The target is an aromatic-ring-hydroxylating dioxygenase subunit beta from Actinomadura.

Target sequence: MTETMTERTDVAVHLMVHDLYTRYAECICDDELEEWPGFFVEECLYRIVPRINHDRGLPVSLVLAESRGGIVDRMTAIRNTMVFAPRYMSHAVTSIRVTGVRDGDLLTRSMLTVHQTMNDQPTELLLAARTFDRVRIEDGVPRFAERVVVCDTESLPSTIIYPL

Starting minibinder sequence: MTIEPFNGNKFIFILRHDDGISRAIVRVLDDDDRVLPISGSATLENGKTEPISVDVKDAKTVTVVVTIDGEEYPFKFRIERLAR

Predicted complex (target, then binder):
């Protein structure tokens, strides 16, 4: 096992990572949030942070979960506590890369563009972001051990509700 | 940190920090950098949720300033209002 993948990363690994990102986006966009926590390992990190704060190494996040239990808590809040107008989310996940290996985990990244459509309204751009992720394979199943969503805008939407 | 409109202009702030910071001080500024009065705790402990209510009136943006160990960290939010 090497700590760094060669320039010729295994095609099967790339397809597995692409499939993970695809299934993750479908889960959120199809409003299947009960399945969302299953995309993470038990002890994980999920963070949404503004680009300027990320670049400065700021320890404060917009959304933070430090375990799958925290992911479940977020899902439960969306279903039972938050009050928001109904909307459709559309994720376009592109530029998916496997950039290395650390402690047996794949280091991956992507670019994310999110559009939302509210009742009787035109589709609008919600945000653009980059993700910095760590993927662990558990019994042949890839899951996130770490997902950091870095939003490019300095002026964040006040209604980030659905997961990213 | 999550901002949710509840009966208008309420904001909910969640501050989490892994490195042993035990508290943070929060201020909310309007478009002119004036401090807006808040209802709720201006001091947040790591891992706690404190509901904060702010009347933003006609502001287009607000800046939430989190102070940790004397250092200020601004978070700028666009105000999106629910359908009327």
């Amino acid at each position: 096992m090497t700590e760094t993948m060669t320039e010729r990363t295994d095609v099967a690994v790339h397809l597995m990572v692409h499939d993970l990102y695809t299934r993750y986006a479908e889960c959120i966009c199809d409003d299947e949030l009960e399945e969302w926590p299953g995309f993470f390992v038990e002890e994980c990190l999920y963070r949404i942070v503004p680009r300027i704060n990320h670049d400065r190494g700021l320890p404060v996040s917009l959304v933070l979960a430090e375990s799958r239990g925290g992911i479940v808590d977020r899902m439960t809040a969306i279903r039972n506590t938050m009050v928001f107008a109904p909307r459709y989310m559309s994720h376009a996940v592109t530029s998916i890369r496997v950039t290395g290996v650390r402690d047996g985990d794949l280091l991956t990244r992507s670019m994310l563009t999110v559009h939302q459509t509210m009742n009787d309204q035109p589709t609008e751009l919600l945000l653009a972001a980059r993700t910095f992720d760590r993927v662990r394979i558990e019994d042949g199943v890839p899951r996130f051990a770490e997902r950091v969503v870095v939003c490019d805008t300095e002026s964040l939407p006040s209604t980030i509700i659905y997961p990213l | 940190m999550t901002i949710e409109p509840f009966n208008g202009n309420k904001f909910i702030f969640i501050l989490r920090h892994d490195d042993g910071i035990s508290r943070a001080i929060v201020r909310v500024l309007d478009d002119d950098d004036r401090v807006l009065p808040i209802s709720g705790s201006a001091t947040l402990e790591n891992g706690k949720t404190e509901p904060i209510s702010v009347d933003v009136k006609d502001a287009k943006t607000v800046t939430v300033v989190v102070t940790i160990d004397g250092e200020e960290y601004p978070f700028k939010f666009r105000i999106e209002r629910l359908a009327r």

All structures and outcomes here are computed, so each verdict reflects a predicted interface score and not a measured affinity.

## Variant 1

Problem: How does the starting binder fare with phenylalanine in place of Arg16 on strand 2 and leucine in place of Ile68 on strand 5?

Solution: The pair is predicted to be tolerated, with no clear gain. Neither design has a reliably modelled position on the target, so contacts cannot be compared. The starting design remains the parent, the best design so far.

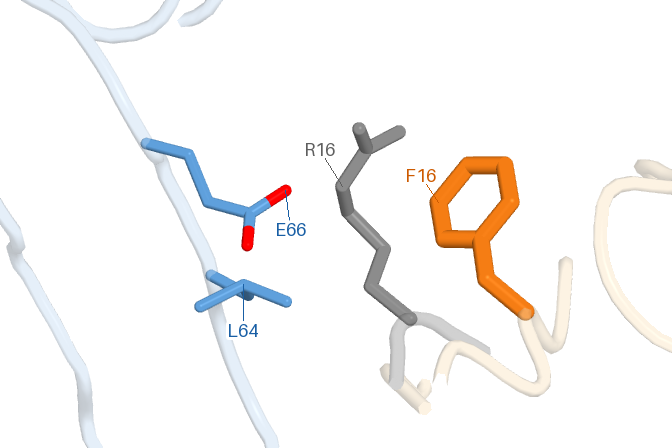
Phenylalanine (orange) in place of binder Arg16 (gray), with target Leu64 and Glu66 (blue). Throughout, dashed lines are the polar contacts of just the one model drawn; a bond that most other predictions lack is treated as absent in the text.

## Variant 2

Problem: What follows from phenylalanine in place of Leu15 on binder strand 2 and isoleucine in place of Lys76 on strand 6?

Solution: Computed binding goes down, and the parent stays. Both placements are uncertain, so no contact explains the loss.

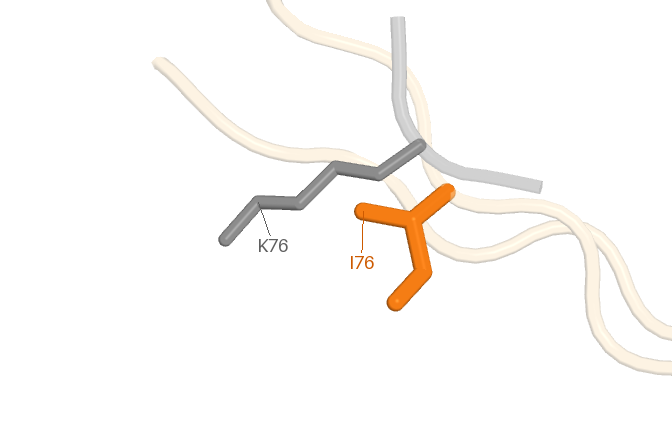
Isoleucine in place of binder Lys76, with the parent overlaid on the variant's pose and no target residue near enough to draw.

## Variant 3

Problem: The binder takes alanine in place of Gly8 and glutamate in place of Val35, both in loops, plus leucine in place of Phe75 on strand 6. What happens?

Solution: The mutations are predicted to be advantageous, and this becomes the parent. A well-defined complex now emerges. Binder Leu75 rests against target Pro50, Val60 and Leu156, a nonpolar patch suited to leucine. Binder Ala8 touches target Phe84 and shares a backbone hydrogen bond with target Val83. Binder Glu35 has no consistent contact, making the other two mutations likelier contributors, though neither is tested alone.

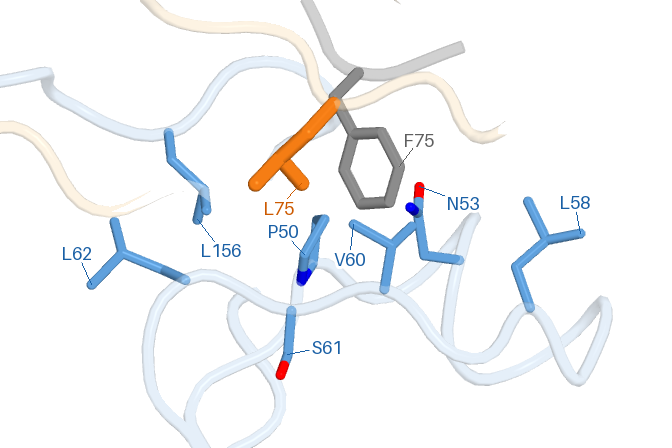
Leucine in place of binder Phe75, with target residues including Pro50, Val60 and Leu156.

## Variant 4

Problem: What is the effect of tryptophan in place of Glu4 on binder strand 1 and phenylalanine in place of Tyr73 on strand 6?

Solution: The pair is expected to reduce affinity and is dropped. In the parent, Glu4 grazes target Leu62 and Arg74, while binder Tyr73 lies against target Pro59 and Val60. The variant cannot be placed reliably. Tryptophan's bulk, the lost charge or the missing hydroxyl could each be responsible.

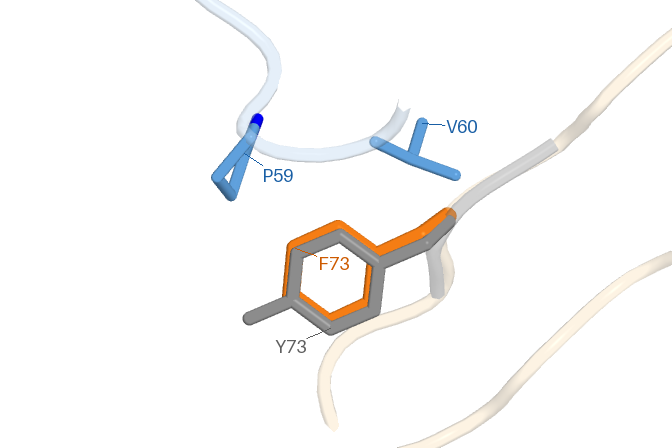
Phenylalanine in place of binder Tyr73, overlaid on the parent's pose beside target Pro59 and Val60.

## Variant 5

Problem: How does the binder respond to isoleucine in place of both Pro5 and Phe6 on strand 1?

Solution: Computed binding goes up, and both mutations carry forward. Binder Pro5 sat against target Leu62 and Ser158, which Ile5 only brushes. Binder Ile6 keeps the backbone hydrogen bond to target Val83 but loses phenylalanine's contact with target Met82. Target Phe84 now meets binder Asn9 instead of Ala8. Packing does not explain the gain; isoleucine may instead stabilize the strand, a shape it adopts far more readily than proline does.

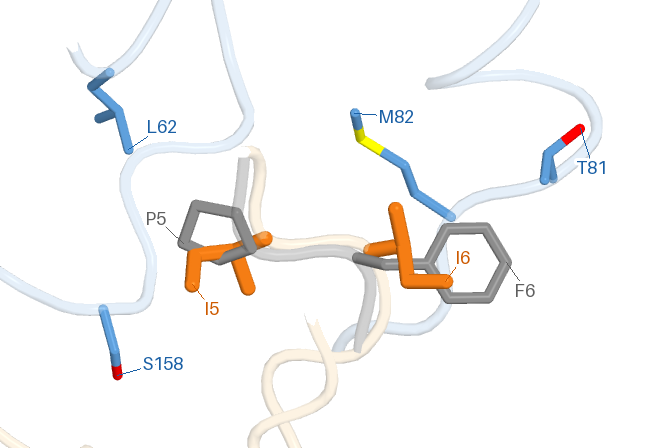
Isoleucine in place of binder Pro5 and Phe6, with target Leu62, Thr81, Met82 and Ser158.

## Variant 6

Problem: What if the binder has histidine in place of Glu4 and valine in place of Tyr73?

Solution: The variant is inferior by the score and is set aside. Binder Glu4 formed a salt bridge with target Arg74, which the largely neutral histidine scarcely reaches. Binder Val73 retains target Val60 but trades target Pro59 for Leu58. Binder Asn9 and Phe11 also lose packing. Either the missing charge or the missing ring may matter.

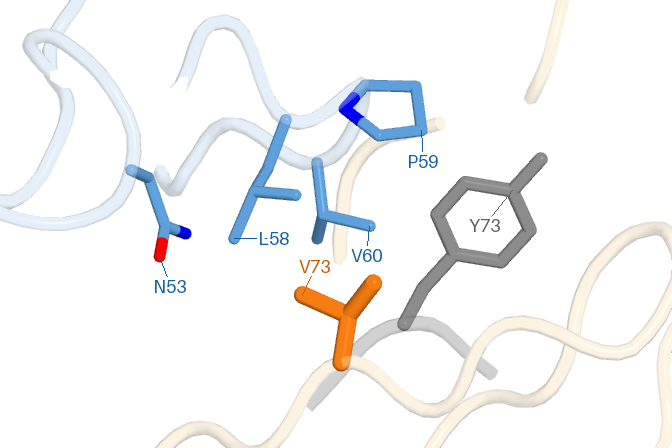
Valine in place of binder Tyr73, with target Asn53, Leu58, Pro59 and Val60.

## Variant 7

Problem: What comes of aspartate in place of Glu4 and lysine in place of Ala8 in the binder?

Solution: A large predicted loss leaves the parent unchanged. The parent's Glu4 pairs with target Arg74, and its Ala8 lies against target Thr159 while bonding to the target's Val83 backbone. The variant has no dependable pose. Lysine may crowd this close approach, and aspartate, though still acidic, has less reach than glutamate.

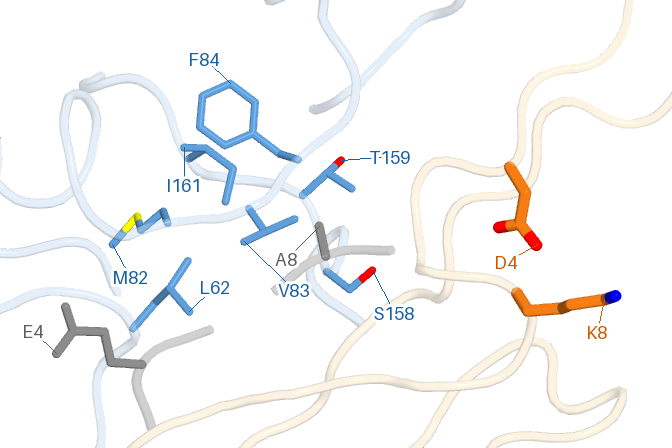
Lysine in place of binder Ala8 and aspartate in place of Glu4, overlaid on the parent's pose near target Met82, Val83, Phe84 and Thr159.

## Variant 8

Problem: Binder strand 1 takes serine in place of Met1, and strand 6 takes methionine in place of Pro74 and tyrosine in place of Arg78. What results?

Solution: Computed binding is about level, so the parent stays. Binder Ser1 loses methionine's contact with target Val60 but keeps the backbone hydrogen bonds to target Pro59 and Ser61. Binder Tyr78 gives up arginine's contacts with target Leu126 and Pro157 for Ser155, yet still pairs with the target backbone at Leu156 and Ser158. The backbone of binder Met74 bonds to target Asn53, which proline only grazed. Preserved backbone pairing may explain the tolerance.

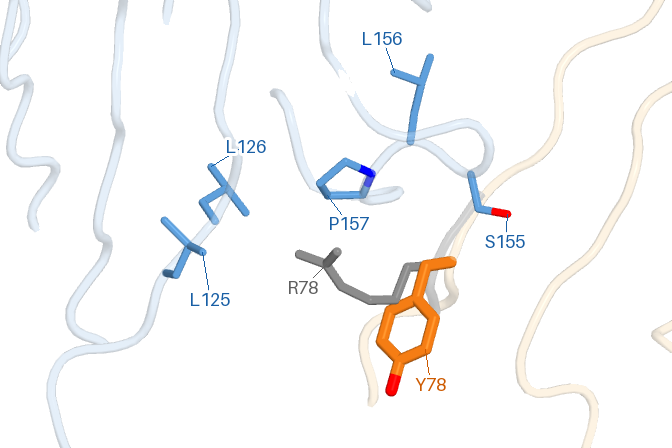
Tyrosine in place of binder Arg78, with target Leu126, Ser155, Leu156 and Pro157.

## Variant 9

Problem: How does the binder fare with leucine in place of Asn9 in a loop and methionine in place of Phe11 on strand 2?

Solution: The mutations are predicted to be damaging and are not kept. Binder Leu9 retains target Phe84 and adds Val83, but cannot make asparagine's side-chain hydrogen bond to the backbone of target Ala85. Binder Met11 loses the ring's contact with target Ser158, and binder Leu75 loses target Val60 and Leu156. New contacts, including a salt bridge from binder Glu71 to target Arg56, apparently do not compensate.

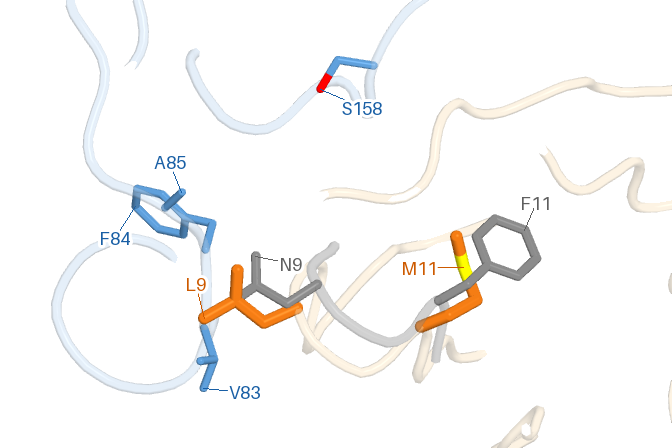
Leucine in place of binder Asn9 and methionine in place of Phe11, with target Val83, Phe84, Ala85 and Ser158.

## Variant 10

Problem: What about valine in place of Ala8 and alanine in place of Phe11 in the binder?

Solution: Computed binding goes down sharply, and the parent stands. Binder Ala8 and Phe11 touched target Thr159 and Ser158 respectively, whereas the variant's placement is uncertain. Branched valine may be too bulky at the first site, and alanine too small to replace the ring at the second.

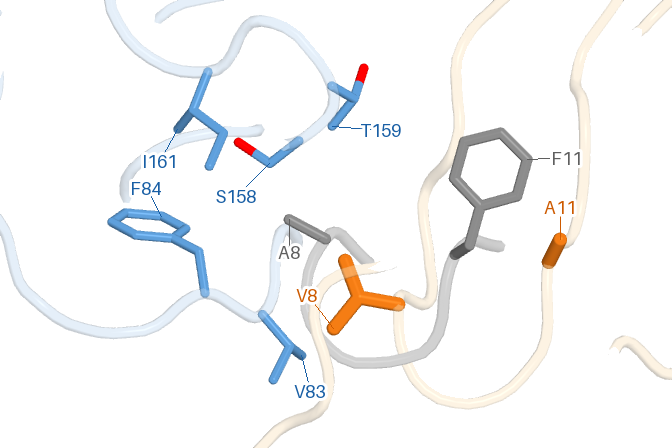
Valine in place of binder Ala8 and alanine in place of Phe11, with target Val83, Phe84, Ser158 and Thr159.

## Variant 11

Problem: Binder loops take aspartate in place of His17 and serine in place of Arg23, and strand 5 takes leucine in place of Val66. What happens?

Solution: The set is expected to enhance affinity and gives the next parent. Binder Leu66 reaches target Val60, where the shorter valine had no consistent contact, and binder Phe77 shifts from target Ser158 to Leu156. Neither loop position contacts the target steadily, before or after. Fuller coverage of the nonpolar patch is a plausible cause, although no mutation is isolated.

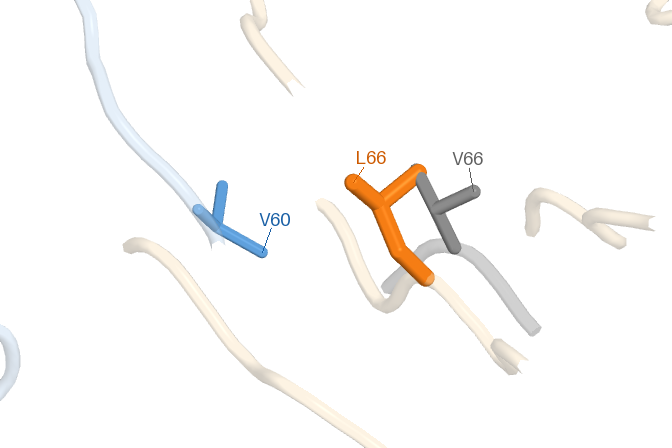
Leucine in place of binder Val66, with target Val60.

## Variant 12

Problem: What do lysine in place of Ile5, serine in place of Asn7 and tyrosine in place of Asn9 do on binder strand 1 and the following loop?

Solution: They are predicted to be tolerated, without displacing the parent. Binder Lys5 replaces packing against target Ser158 with a hydrogen bond to its backbone. Binder Ser7 exchanges contact with target Val83 for a bond from its own backbone to target Thr159. Binder Tyr9 covers target Val83, Phe84 and Ala85, which asparagine only skimmed, and bonds to the Ala85 backbone. Losses elsewhere, including binder Glu4's salt bridge, may offset these additions.

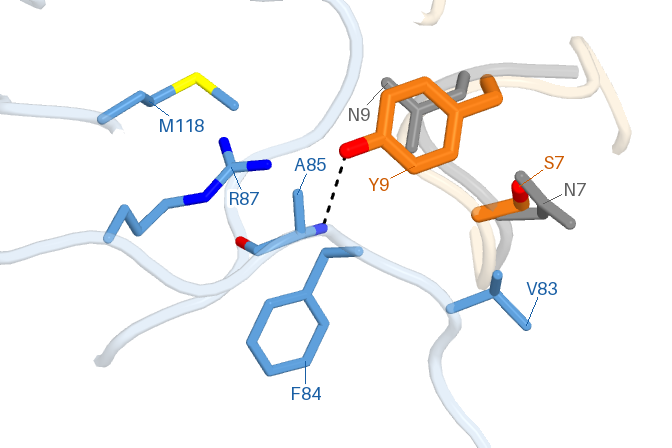
Tyrosine in place of binder Asn9 and serine in place of Asn7, with target Val83, Phe84, Ala85 and Arg87.

## Variant 13

Problem: How does the binder respond to methionine in place of Phe11 and, in the loop after strand 6, glutamine in place of Glu80?

Solution: The variant is far inferior by the score and is discarded. Binder Glu80 formed a salt bridge with target Arg87 and lay against target Met118 and Thr159. Neutral glutamine makes only a hydrogen bond to that arginine. Binder Met11 hardly reaches target Ser158, the ring's former partner. The lost charge pairing probably matters, but both mutations may contribute.

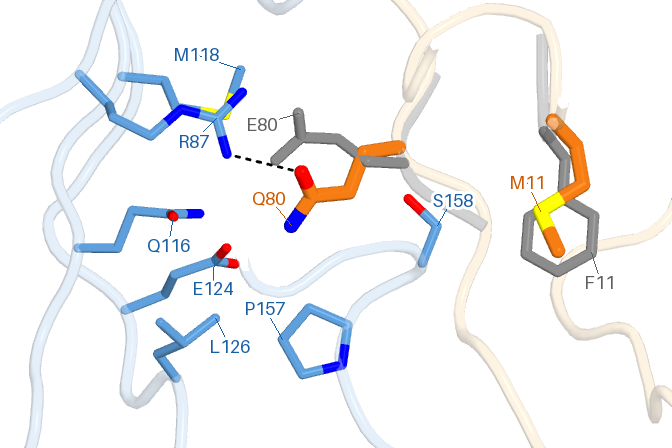
Glutamine in place of binder Glu80 and methionine in place of Phe11, with target Arg87, Gln116, Met118 and Ser158.

## Variant 14

Problem: What if the binder combines tyrosine in place of both Asn9 and Arg78 with lysine in place of Glu80?

Solution: This is predicted to be severely damaging, so the parent remains. The tyrosines make the contacts seen in variants 8 and 12. Binder Lys80 loses target Arg87 and Met118 and forms a salt bridge with target Glu124 instead, while binder Glu4 and Ile5 also lose contacts. Since each tyrosine appeared in a tolerated variant, reversing the charge beside the target's arginine is the leading suspect.

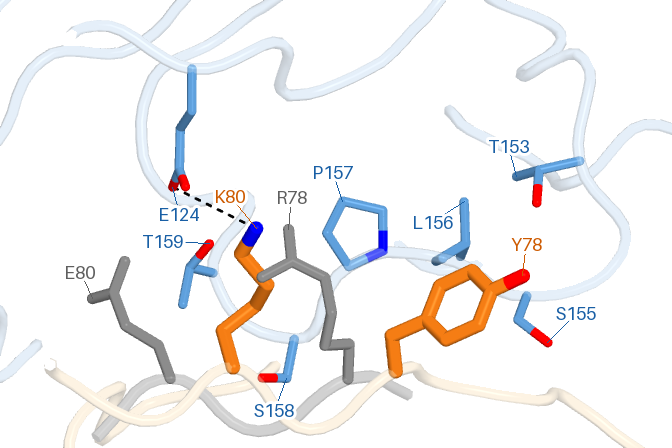
Tyrosine in place of binder Arg78 and lysine in place of Glu80, with target Glu124, Ser155, Ser158 and Thr159.

## Variant 15

Problem: What follows from glutamine in place of Met1 and lysine in place of Glu80 in the binder?

Solution: The pair is expected to reduce affinity greatly and is dropped. No reliable complex is modelled. Binder Met1 held target Pro59 and Ser61 through backbone atoms, which glutamine also has. Lysine, however, cannot reproduce binder Glu80's attraction to target Arg87, so it seems the likelier cause.

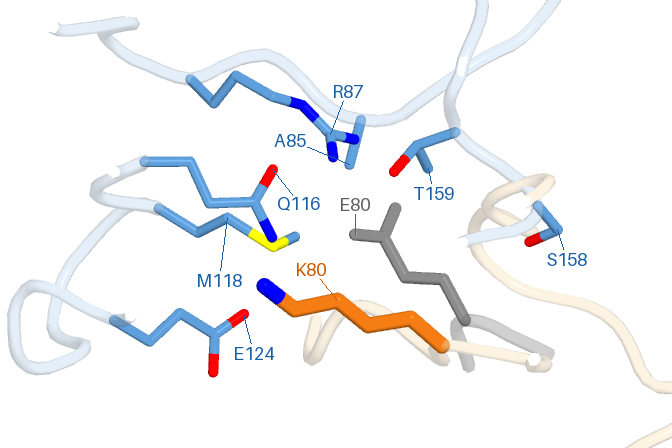
Lysine in place of binder Glu80, overlaid on the parent's pose near target Arg87, Met118 and Glu124.

## Variant 16

Problem: How does the binder fare with phenylalanine in place of Leu66 and asparagine in place of Glu80?

Solution: The predicted loss is large, and the parent stays. Binder Phe66 touches target Val60, as leucine did. Binder Asn80, shorter and uncharged, keeps target Thr159 but loses Arg87, Met118 and the hydrogen bond to Ser158. This again points to the glutamate, although binder Tyr73 also loses target Val60, perhaps crowded by the new ring.

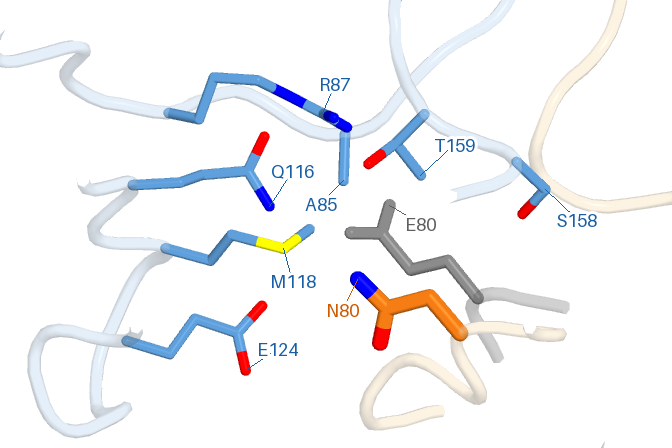
Asparagine in place of binder Glu80, with target Arg87, Met118, Ser158 and Thr159.

## Variant 17

Problem: What is the effect of alanine in place of Ile21 in a binder loop and valine in place of Ala24 on strand 3?

Solution: There is a predicted gain, and both mutations are kept. Neither position has a consistent target contact in either design. Elsewhere, binder Asn9 regains target Phe84 and binder Glu80 adds hydrogen bonds to target Gln116 and Thr159, while binder Ala8 loses its bond to target Ser158. The effect appears indirect, perhaps through the binder's own packing or valine's preference for strands.

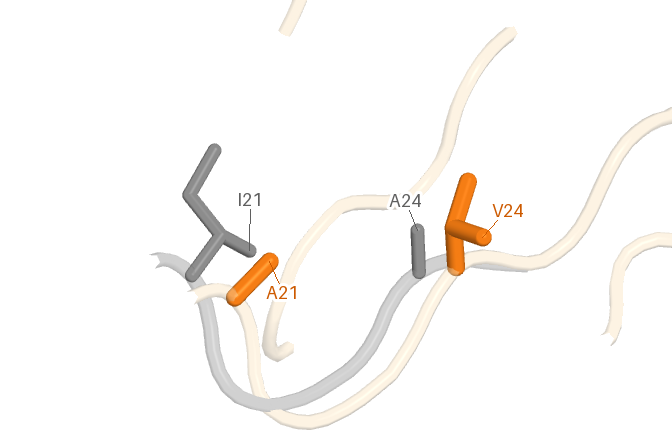
Alanine in place of binder Ile21 and valine in place of Ala24, with no target residue near enough to draw.

## The final design

Variant 17 is the best overall, far superior to the start by the score, with a confidently predicted interface. It combines the mutations of variants 3, 5, 11 and 17.

Final sequence: MTIEIINANKFIFILRDDDGASSVIVRVLDDDDRELPISGSATLENGKTEPISVDVKDAKTVTVVLTIDGEEYPLKFRIERLAR

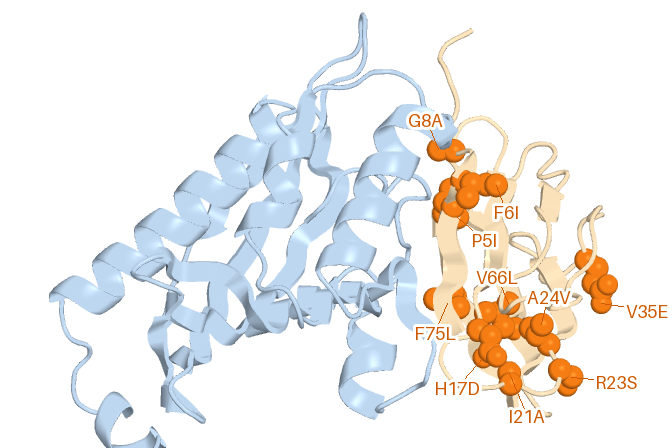
The final complex, with the target pale blue, the binder pale orange and side chains that differ from the start as orange spheres.

The predictions favor a binder that pairs its backbone with the target's. Binder Met1 and Ile3 do this along target Pro59 and Ser61, binder Ile6 and Ala8 at target Val83, and binder Lys76 and Arg78 along target Leu156 and Ser158. Strand-friendly isoleucines are favored together at binder positions 5 and 6, while positions 1 and 78 can accept other side chains with the pairing intact.

They also favor nonpolar cover for target Val60, Leu62 and Leu156, supplied by binder Leu66, Tyr73, Leu75 and Phe77. Near target Ser158 and Thr159, the preferred binder residues are small Ala8 and aromatic Phe11, with a side chain at position 9 that can donate a hydrogen bond to the backbone of target Ala85.

The most consistent predicted preference is for glutamate at binder position 80, facing target Arg87. Every variant that replaces it fares far worse, though each carries other mutations too. With the same caution, the predictions argue against a neutral amide or lysine there, added bulk at binder position 8, and loss of the rings at binder positions 11 and 73.